# Designing a minibinder against a DUF956 family protein

The target, a DUF956 family protein from Lacticaseibacillus: MVESLNKTVEYAIKVNSMITPNDPKPGVMALGDNGLEYRANNGVGFIQVPWANITLIRAQIMGKKHVRGFFVDLDDGRSLNFVASDAIPALRVMRDHLGSDKLVRTKTIGRTVAKWWHNKFGKKTEA

The starting binder, 90 residues long: GIEELFEEVKEYKKLLEERYEELKEEVDEEDLEDLEDSYEEYLDFFEQTIKKLEELLNHPTENSENMYNFLKFDFKLVSKAFAEDFFENQ

The binder meets the target with its second and third helices. Helix 2 lies against target M62 and G63 and reaches K107 and R111. Helix 3 runs from target N22 and P24, past V83 and R68, to H66 and K64.

All structures and binding outcomes here are computer predictions, not measurements. Each variant is made from the running best, initially the starting binder, and mutated positions always belong to the binder.

## The ends of helix 3 and the charges on helix 2

Binder N63 only grazes target D23. Does predicted binding go up, go down or stay flat after N to S at position 63?

Down. S63 still grazes D23, while binder E30 loses a backbone hydrogen bond to target R111. The local contacts do not explain the drop.

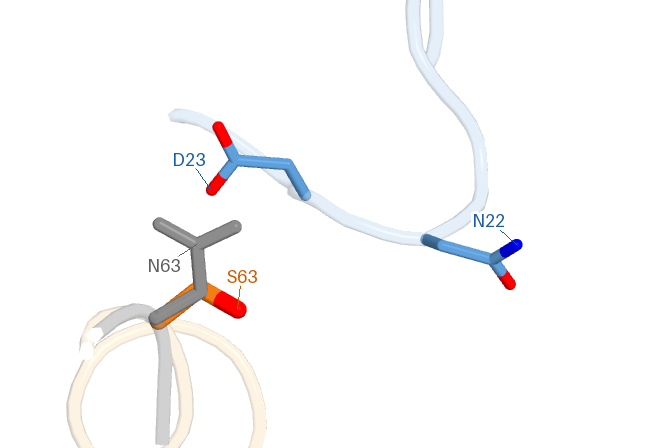
N to S at position 63, with the old side chain in gray, the new one in orange, and target N22 and D23 in blue. These views use one predicted model apiece and draw its polar contacts as dashes; a bond that most other predictions lack is treated as absent in the text.

Binder D85 rests against target K64 and hydrogen-bonds to its backbone. Is D to A at position 85, with N to D at position 63 beside target D23, a gain, a loss or neutral?

A predicted loss. Neither new residue holds a steady contact, the binder shifts, and its E41 loses target G63 and K107. Alanine cannot replace the hydrogen bond, and D63 may repel D23, so either mutation could contribute.

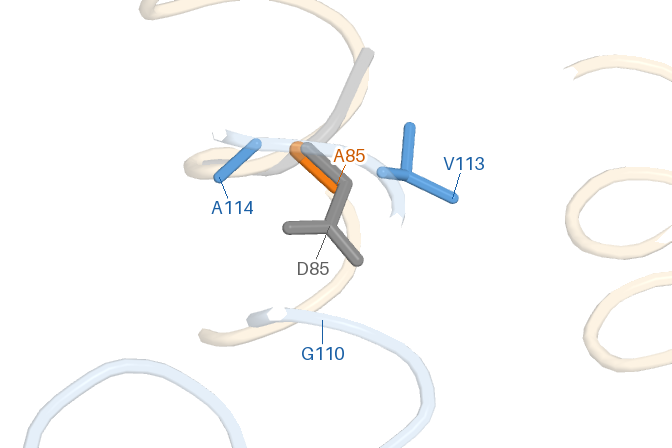
D to A at position 85, with target G110, V113 and A114 and the old binder overlaid on the new pose.

Binder D31 forms a salt bridge with target R111, Y42 touches target M62 and G63, F73 touches target S85, and A81 touches target H66. Do D to Q at position 31, Y to F at 42, F to L at 73 and A to V at 81 improve, impair or maintain binding?

They are predicted to impair it. F42 and V81 keep their partners, but Q31 and L73 lose theirs and the binder moves. The missing charge pair and ring are plausible causes.

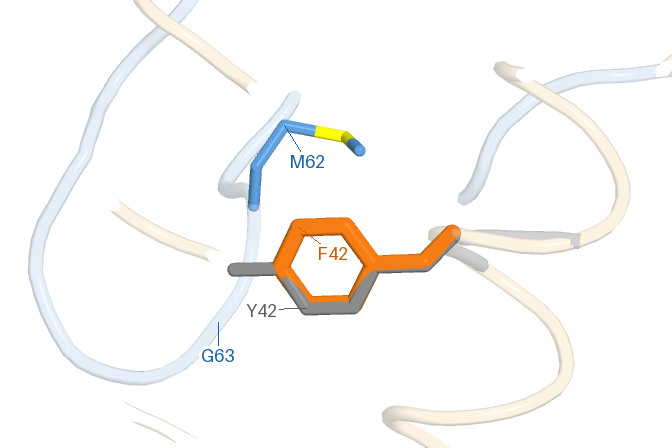
Y to F at position 42, with target M62 and G63 and the old binder overlaid on the new pose.

Binder E41 pairs with target K107 and hydrogen-bonds to the backbone of target G63. Binder D34 touches target G110, A81 touches target H66, and N89 has no steady partner. Where does binding go after D to S at position 34, E to K at 41, A to L at 81 and N to T at 89?

Far down, in the prediction. S34 and K41 only brush the target, although L81 adds target M62. Placing a positive charge beside K107 is a likely cause, but it is not tested alone.

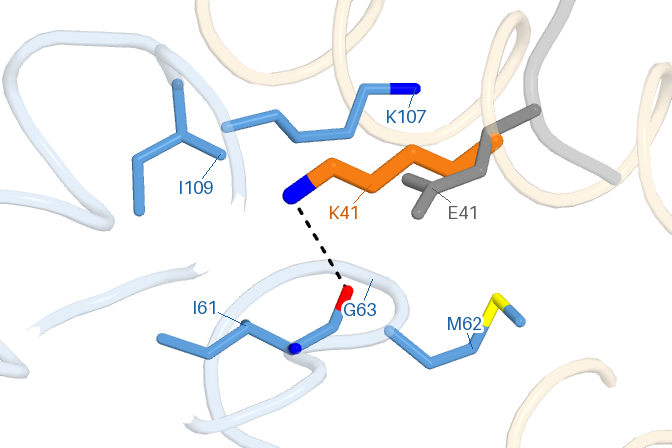
E to K at position 41, with target I61, M62, G63, K107 and I109.

## The middle of helix 3

Binder F70 sits among target N16, M18, P24 and V83, while binder D31, S38 and F73 respectively pair with target R111, graze G63 and touch S85. Are D to Y at position 31, S to T at 38, F to K at 70 and F to D at 73 a gain, a loss or neutral?

A large predicted loss. The binder cannot be placed reliably, so its new contacts are unknown. Charged groups probably suit the largely nonpolar patch much less than the rings do.

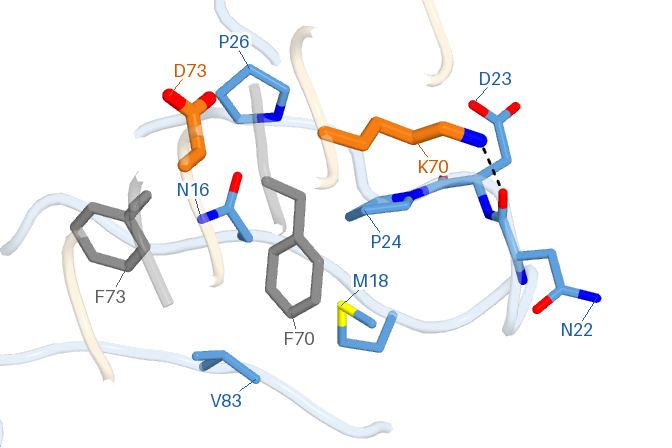
F to K at position 70 and F to D at 73, with target N16, M18, N22, D23, P24, P26 and V83.

Binder L77 lies against target S85. Does L to I at position 77 improve, impair or maintain binding?

It is predicted to improve it, and this variant becomes the running best. I77 adds target A84, and binder F73 gains target K14, V83 and A84, although binder E30 and E84 lose hydrogen bonds. Isoleucine branches closer to the backbone, which may let this face settle more snugly.

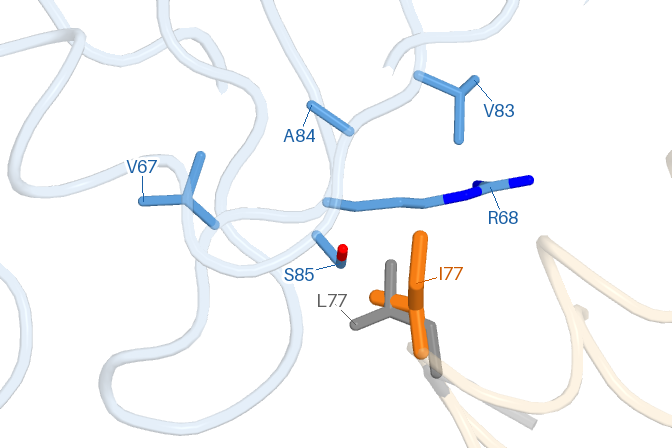
L to I at position 77, with target V67, R68, V83, A84 and S85.

Binder F73 now touches target K14, N16, V83 and A84, and F70 keeps its original partners. Is binding up, down or flat after F to L at positions 70 and 73?

Predicted binding is far down. L70 loses target V83, and L73 merely brushes target N16. Being nonpolar seems insufficient: the reach or flat face of at least one ring appears to matter.

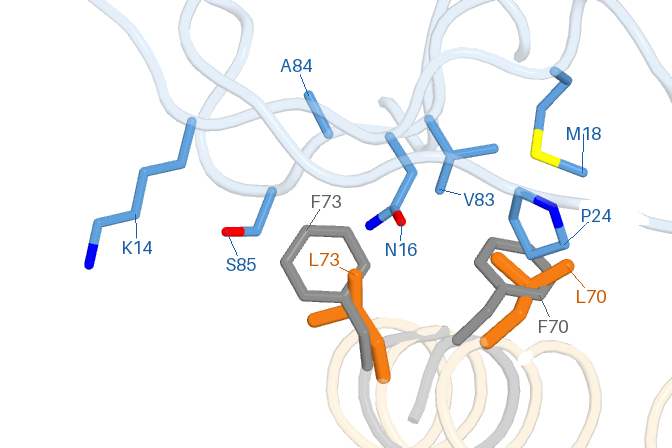
F to L at positions 70 and 73, with target K14, N16, M18, P24, V83, A84 and S85.

Binder D74 forms a salt bridge with target R68, and D85 hydrogen-bonds to target K64 and H66. Do D to Y at position 74 and D to W at 85 make a gain, a loss or no difference?

A large predicted loss, with no dependable placement of the binder. Bulky neutral rings presumably fit poorly where small acids meet basic residues, though the two effects cannot be separated.

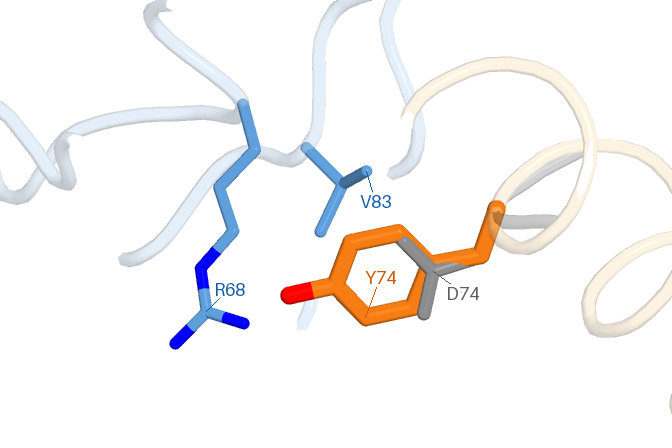
D to Y at position 74, with target R68 and V83.

Binder Y42 lies on target M62 and G63, and D74 pairs with target R68. Do Y to F at position 42 and D to N at 74 improve, impair or maintain binding?

They are expected to impair it greatly. F42 keeps its contacts, but N74 only skims target R68 and V83. Asparagine is close to aspartate in shape, which points to the lost charge, although the missing tyrosine hydroxyl may contribute.

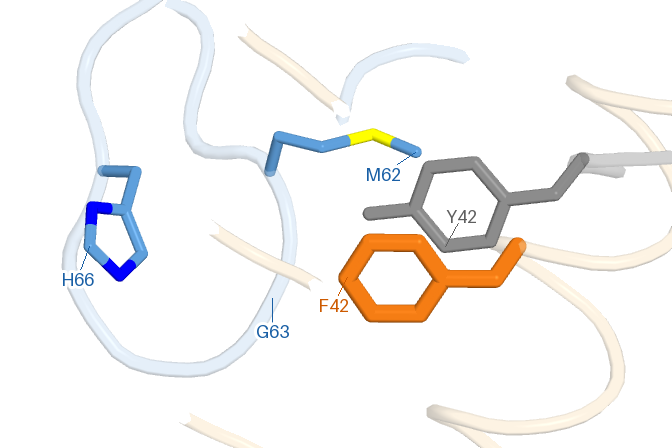
Y to F at position 42, with target M62, G63 and H66.

## Around target P24 and M62

Binder N66 lightly touches target D23. Is binding up, down or flat after N to I at position 66?

Down, as modelled. I66 only grazes target P24. A branched nonpolar side chain probably finds little to bury itself against, and it cannot hydrogen-bond to this polar loop.

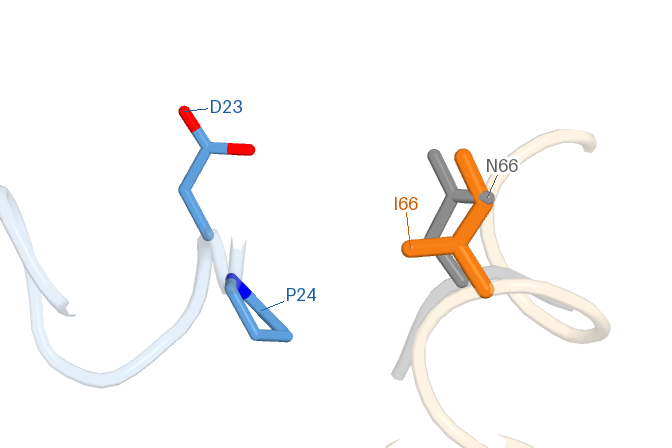
N to I at position 66, with target D23 and P24.

Binder M67 rests on target N22 and P24. Is M to T at position 67 a gain, a loss or neutral?

A predicted loss. T67 has no lasting contact, although binder N66 gains a hydrogen bond to the backbone of target P24. Threonine is probably too short to span the gap that methionine fills.

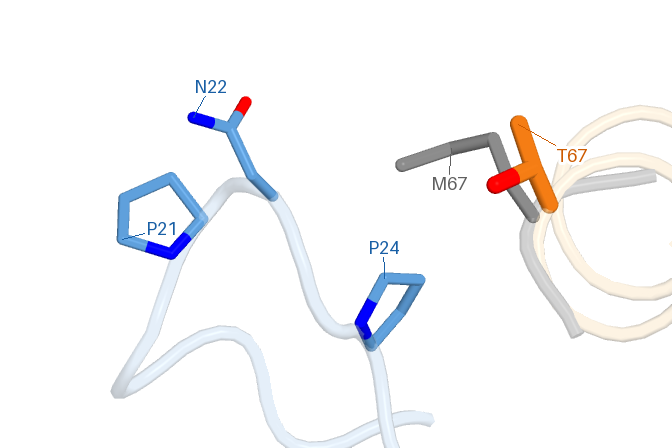
M to T at position 67, with target P21, N22 and P24.

Binder V78 touches target M62 and R68. Does V to L at position 78 improve, impair or maintain binding?

It is predicted to impair it. L78 keeps M62 and trades R68 for target H66, while binder F45 loses R68 and F73 loses target K14 and V83. The longer side chain may unsettle its neighbours.

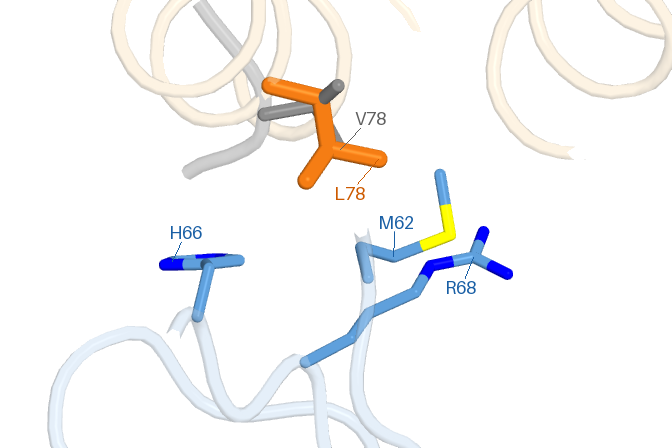
V to L at position 78, with target M62, H66 and R68.

Binder F45 lies against target M62 and R68, and N66 grazes target D23. Which way does binding move after F to L at position 45 and N to S at 66?

Predicted binding goes up, and both mutations join I77 in the running best. L45 keeps only M62, while S66 hydrogen-bonds to D23 and the backbone of target P24. Binder N63 also settles against D23. A small hydroxyl plausibly suits this loop better than asparagine or isoleucine, but neither mutation is tested alone.

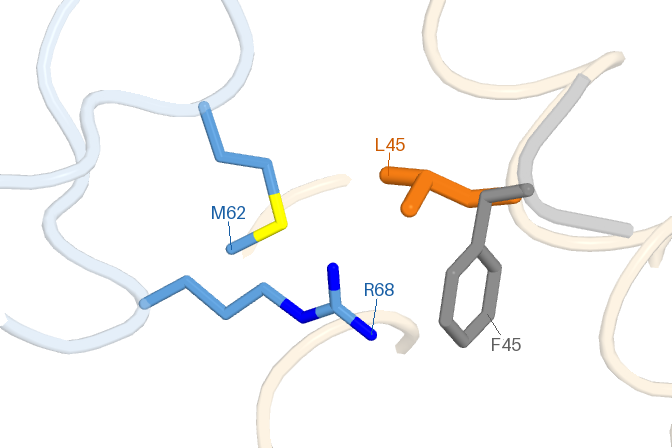
F to L at position 45, with target M62 and R68.

## Along helix 2

Binder S38 just reaches target G63 and K64. Is S to L at position 38 a gain, a loss or neutral?

About neutral in the prediction, so the running best keeps serine. L38 makes fuller contact with both residues, but covering a glycine and a lysine may offer little hydrophobic reward.

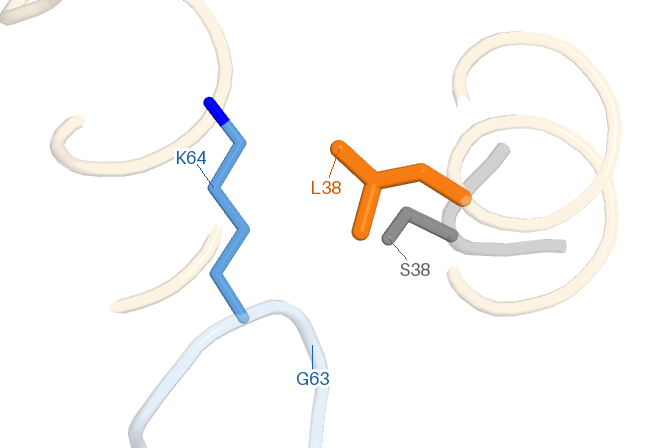
S to L at position 38, with target G63 and K64.

Binder D34 hydrogen-bonds to target T112, L45 touches target M62, and D44 and Q48 have no steady partners. Do D to E at position 34, D to I at 44, L to W at 45 and Q to M at 48 improve, impair or maintain binding?

They are predicted to improve it, and all four enter the running best. I44 nestles against target I109, A114, W117 and H118, W45 bridges target M62 and I109, and M48 meets W117. E34 only brushes target K64. Binder E40 gains a hydrogen bond to H118, and E41 bonds to the backbone of target T108 and I109. The new nonpolar face probably helps by burying surface on the target helix carrying W117, though no single mutation can take the credit.

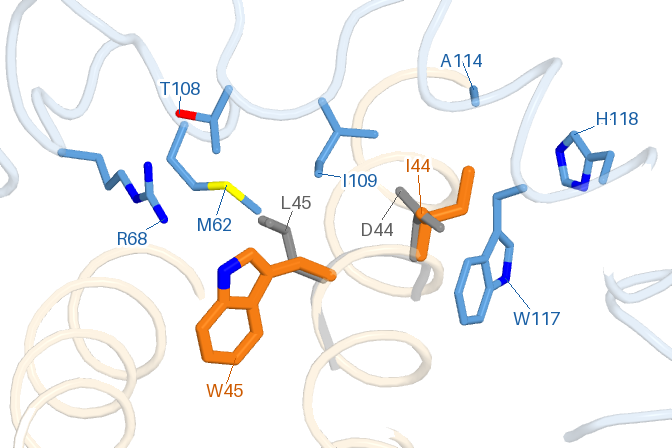
D to I at position 44 and L to W at 45, with target M62, R68, T108, I109, A114, W117 and H118 and the old binder overlaid on the new pose.

## Around target H66 and V83

Binder Y42 covers target M62 and G63, and A81 touches target H66. Is binding up, down or flat after Y to H at position 42 and A to I at 81?

Down, as computed. H42 loses G63, I81 adds M62, and binder W45 loses target I109. Either the smaller ring or the added bulk could disturb the fit.

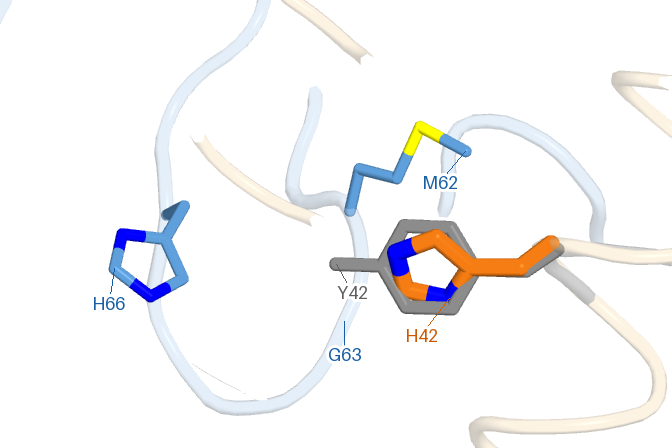
Y to H at position 42, with target M62, G63 and H66.

Binder L43 has no steady partner, while F73 touches target N16, V83 and A84. Are L to F at position 43 and F to M at 73 a gain, a loss or neutral?

A large predicted loss. F43 finds no partner either, M73 only skims N16 and V83, and binder I44, E47 and I77 lose contacts. Every variant that removes the ring at 73 fares worse, suggesting that it matters, though other mutations always accompany the change.

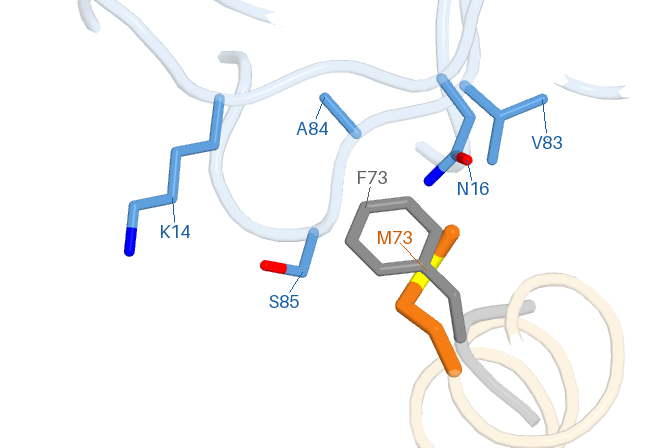
F to M at position 73, with target K14, N16, V83, A84 and S85.

Binder A81 sits against target H66. Does A to I at position 81, on its own, improve, impair or maintain binding?

It is predicted to impair it. I81 adds target M62, but binder E41 loses its bonds to target T108 and I109, and I77 loses target R68. Extra bulk may push the binder out of position, consistent with the other variants carrying valine, leucine or isoleucine here.

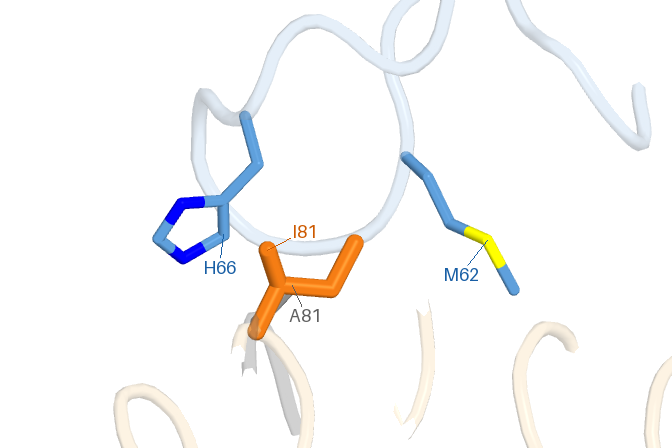
A to I at position 81, with target M62 and H66.

## The whole interface

The overall best design carries E34, I44, W45, M48, S66 and I77. It is predicted to bind far better than the starting binder, and its interface is modelled with confidence.

Its sequence: GIEELFEEVKEYKKLLEERYEELKEEVDEEDLEELEDSYEEYLIWFEMTIKKLEELLNHPTENSESMYNFLKFDFKIVSKAFAEDFFENQ

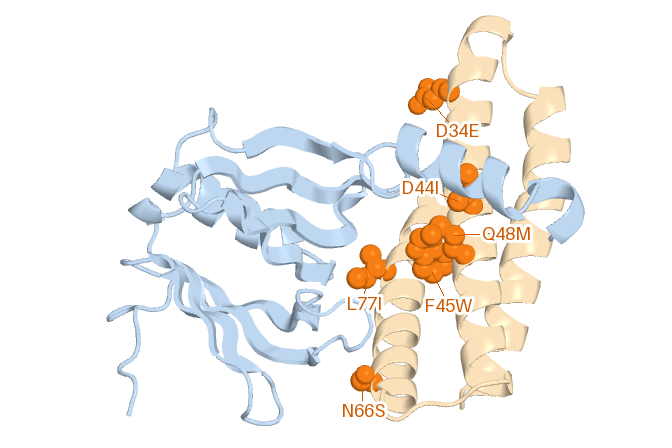
The final complex, with the target in pale blue, the binder in pale orange and side chains that differ from the start as orange spheres.

On helix 3, the predictions favor phenylalanines at 70 and 73 over target N16 and V83, an aspartate at 74 facing target R68, and isoleucine at 77 against target A84 and S85. At one end, serine at 66 and a long methionine at 67 suit the target loop around D23 and P24. At the other, acids at 84 and 85 supply hydrogen bonds around target K64 and H66.

On helix 2, they favor glutamate at 41 to bond with the target backbone, tyrosine at 42 over target M62, and a nonpolar group of side chains at 44, 45 and 48 reaching target I109 and W117. Many of these preferences, on both helices, rest on mutations made together.

The predictions argue against replacing the helix 3 rings with charged or aliphatic side chains, removing the acids at 41, 74 or 85, shortening 67, or enlarging 78 and 81. An added contact can come at the cost of others, so each side chain is best judged by how the whole interface responds.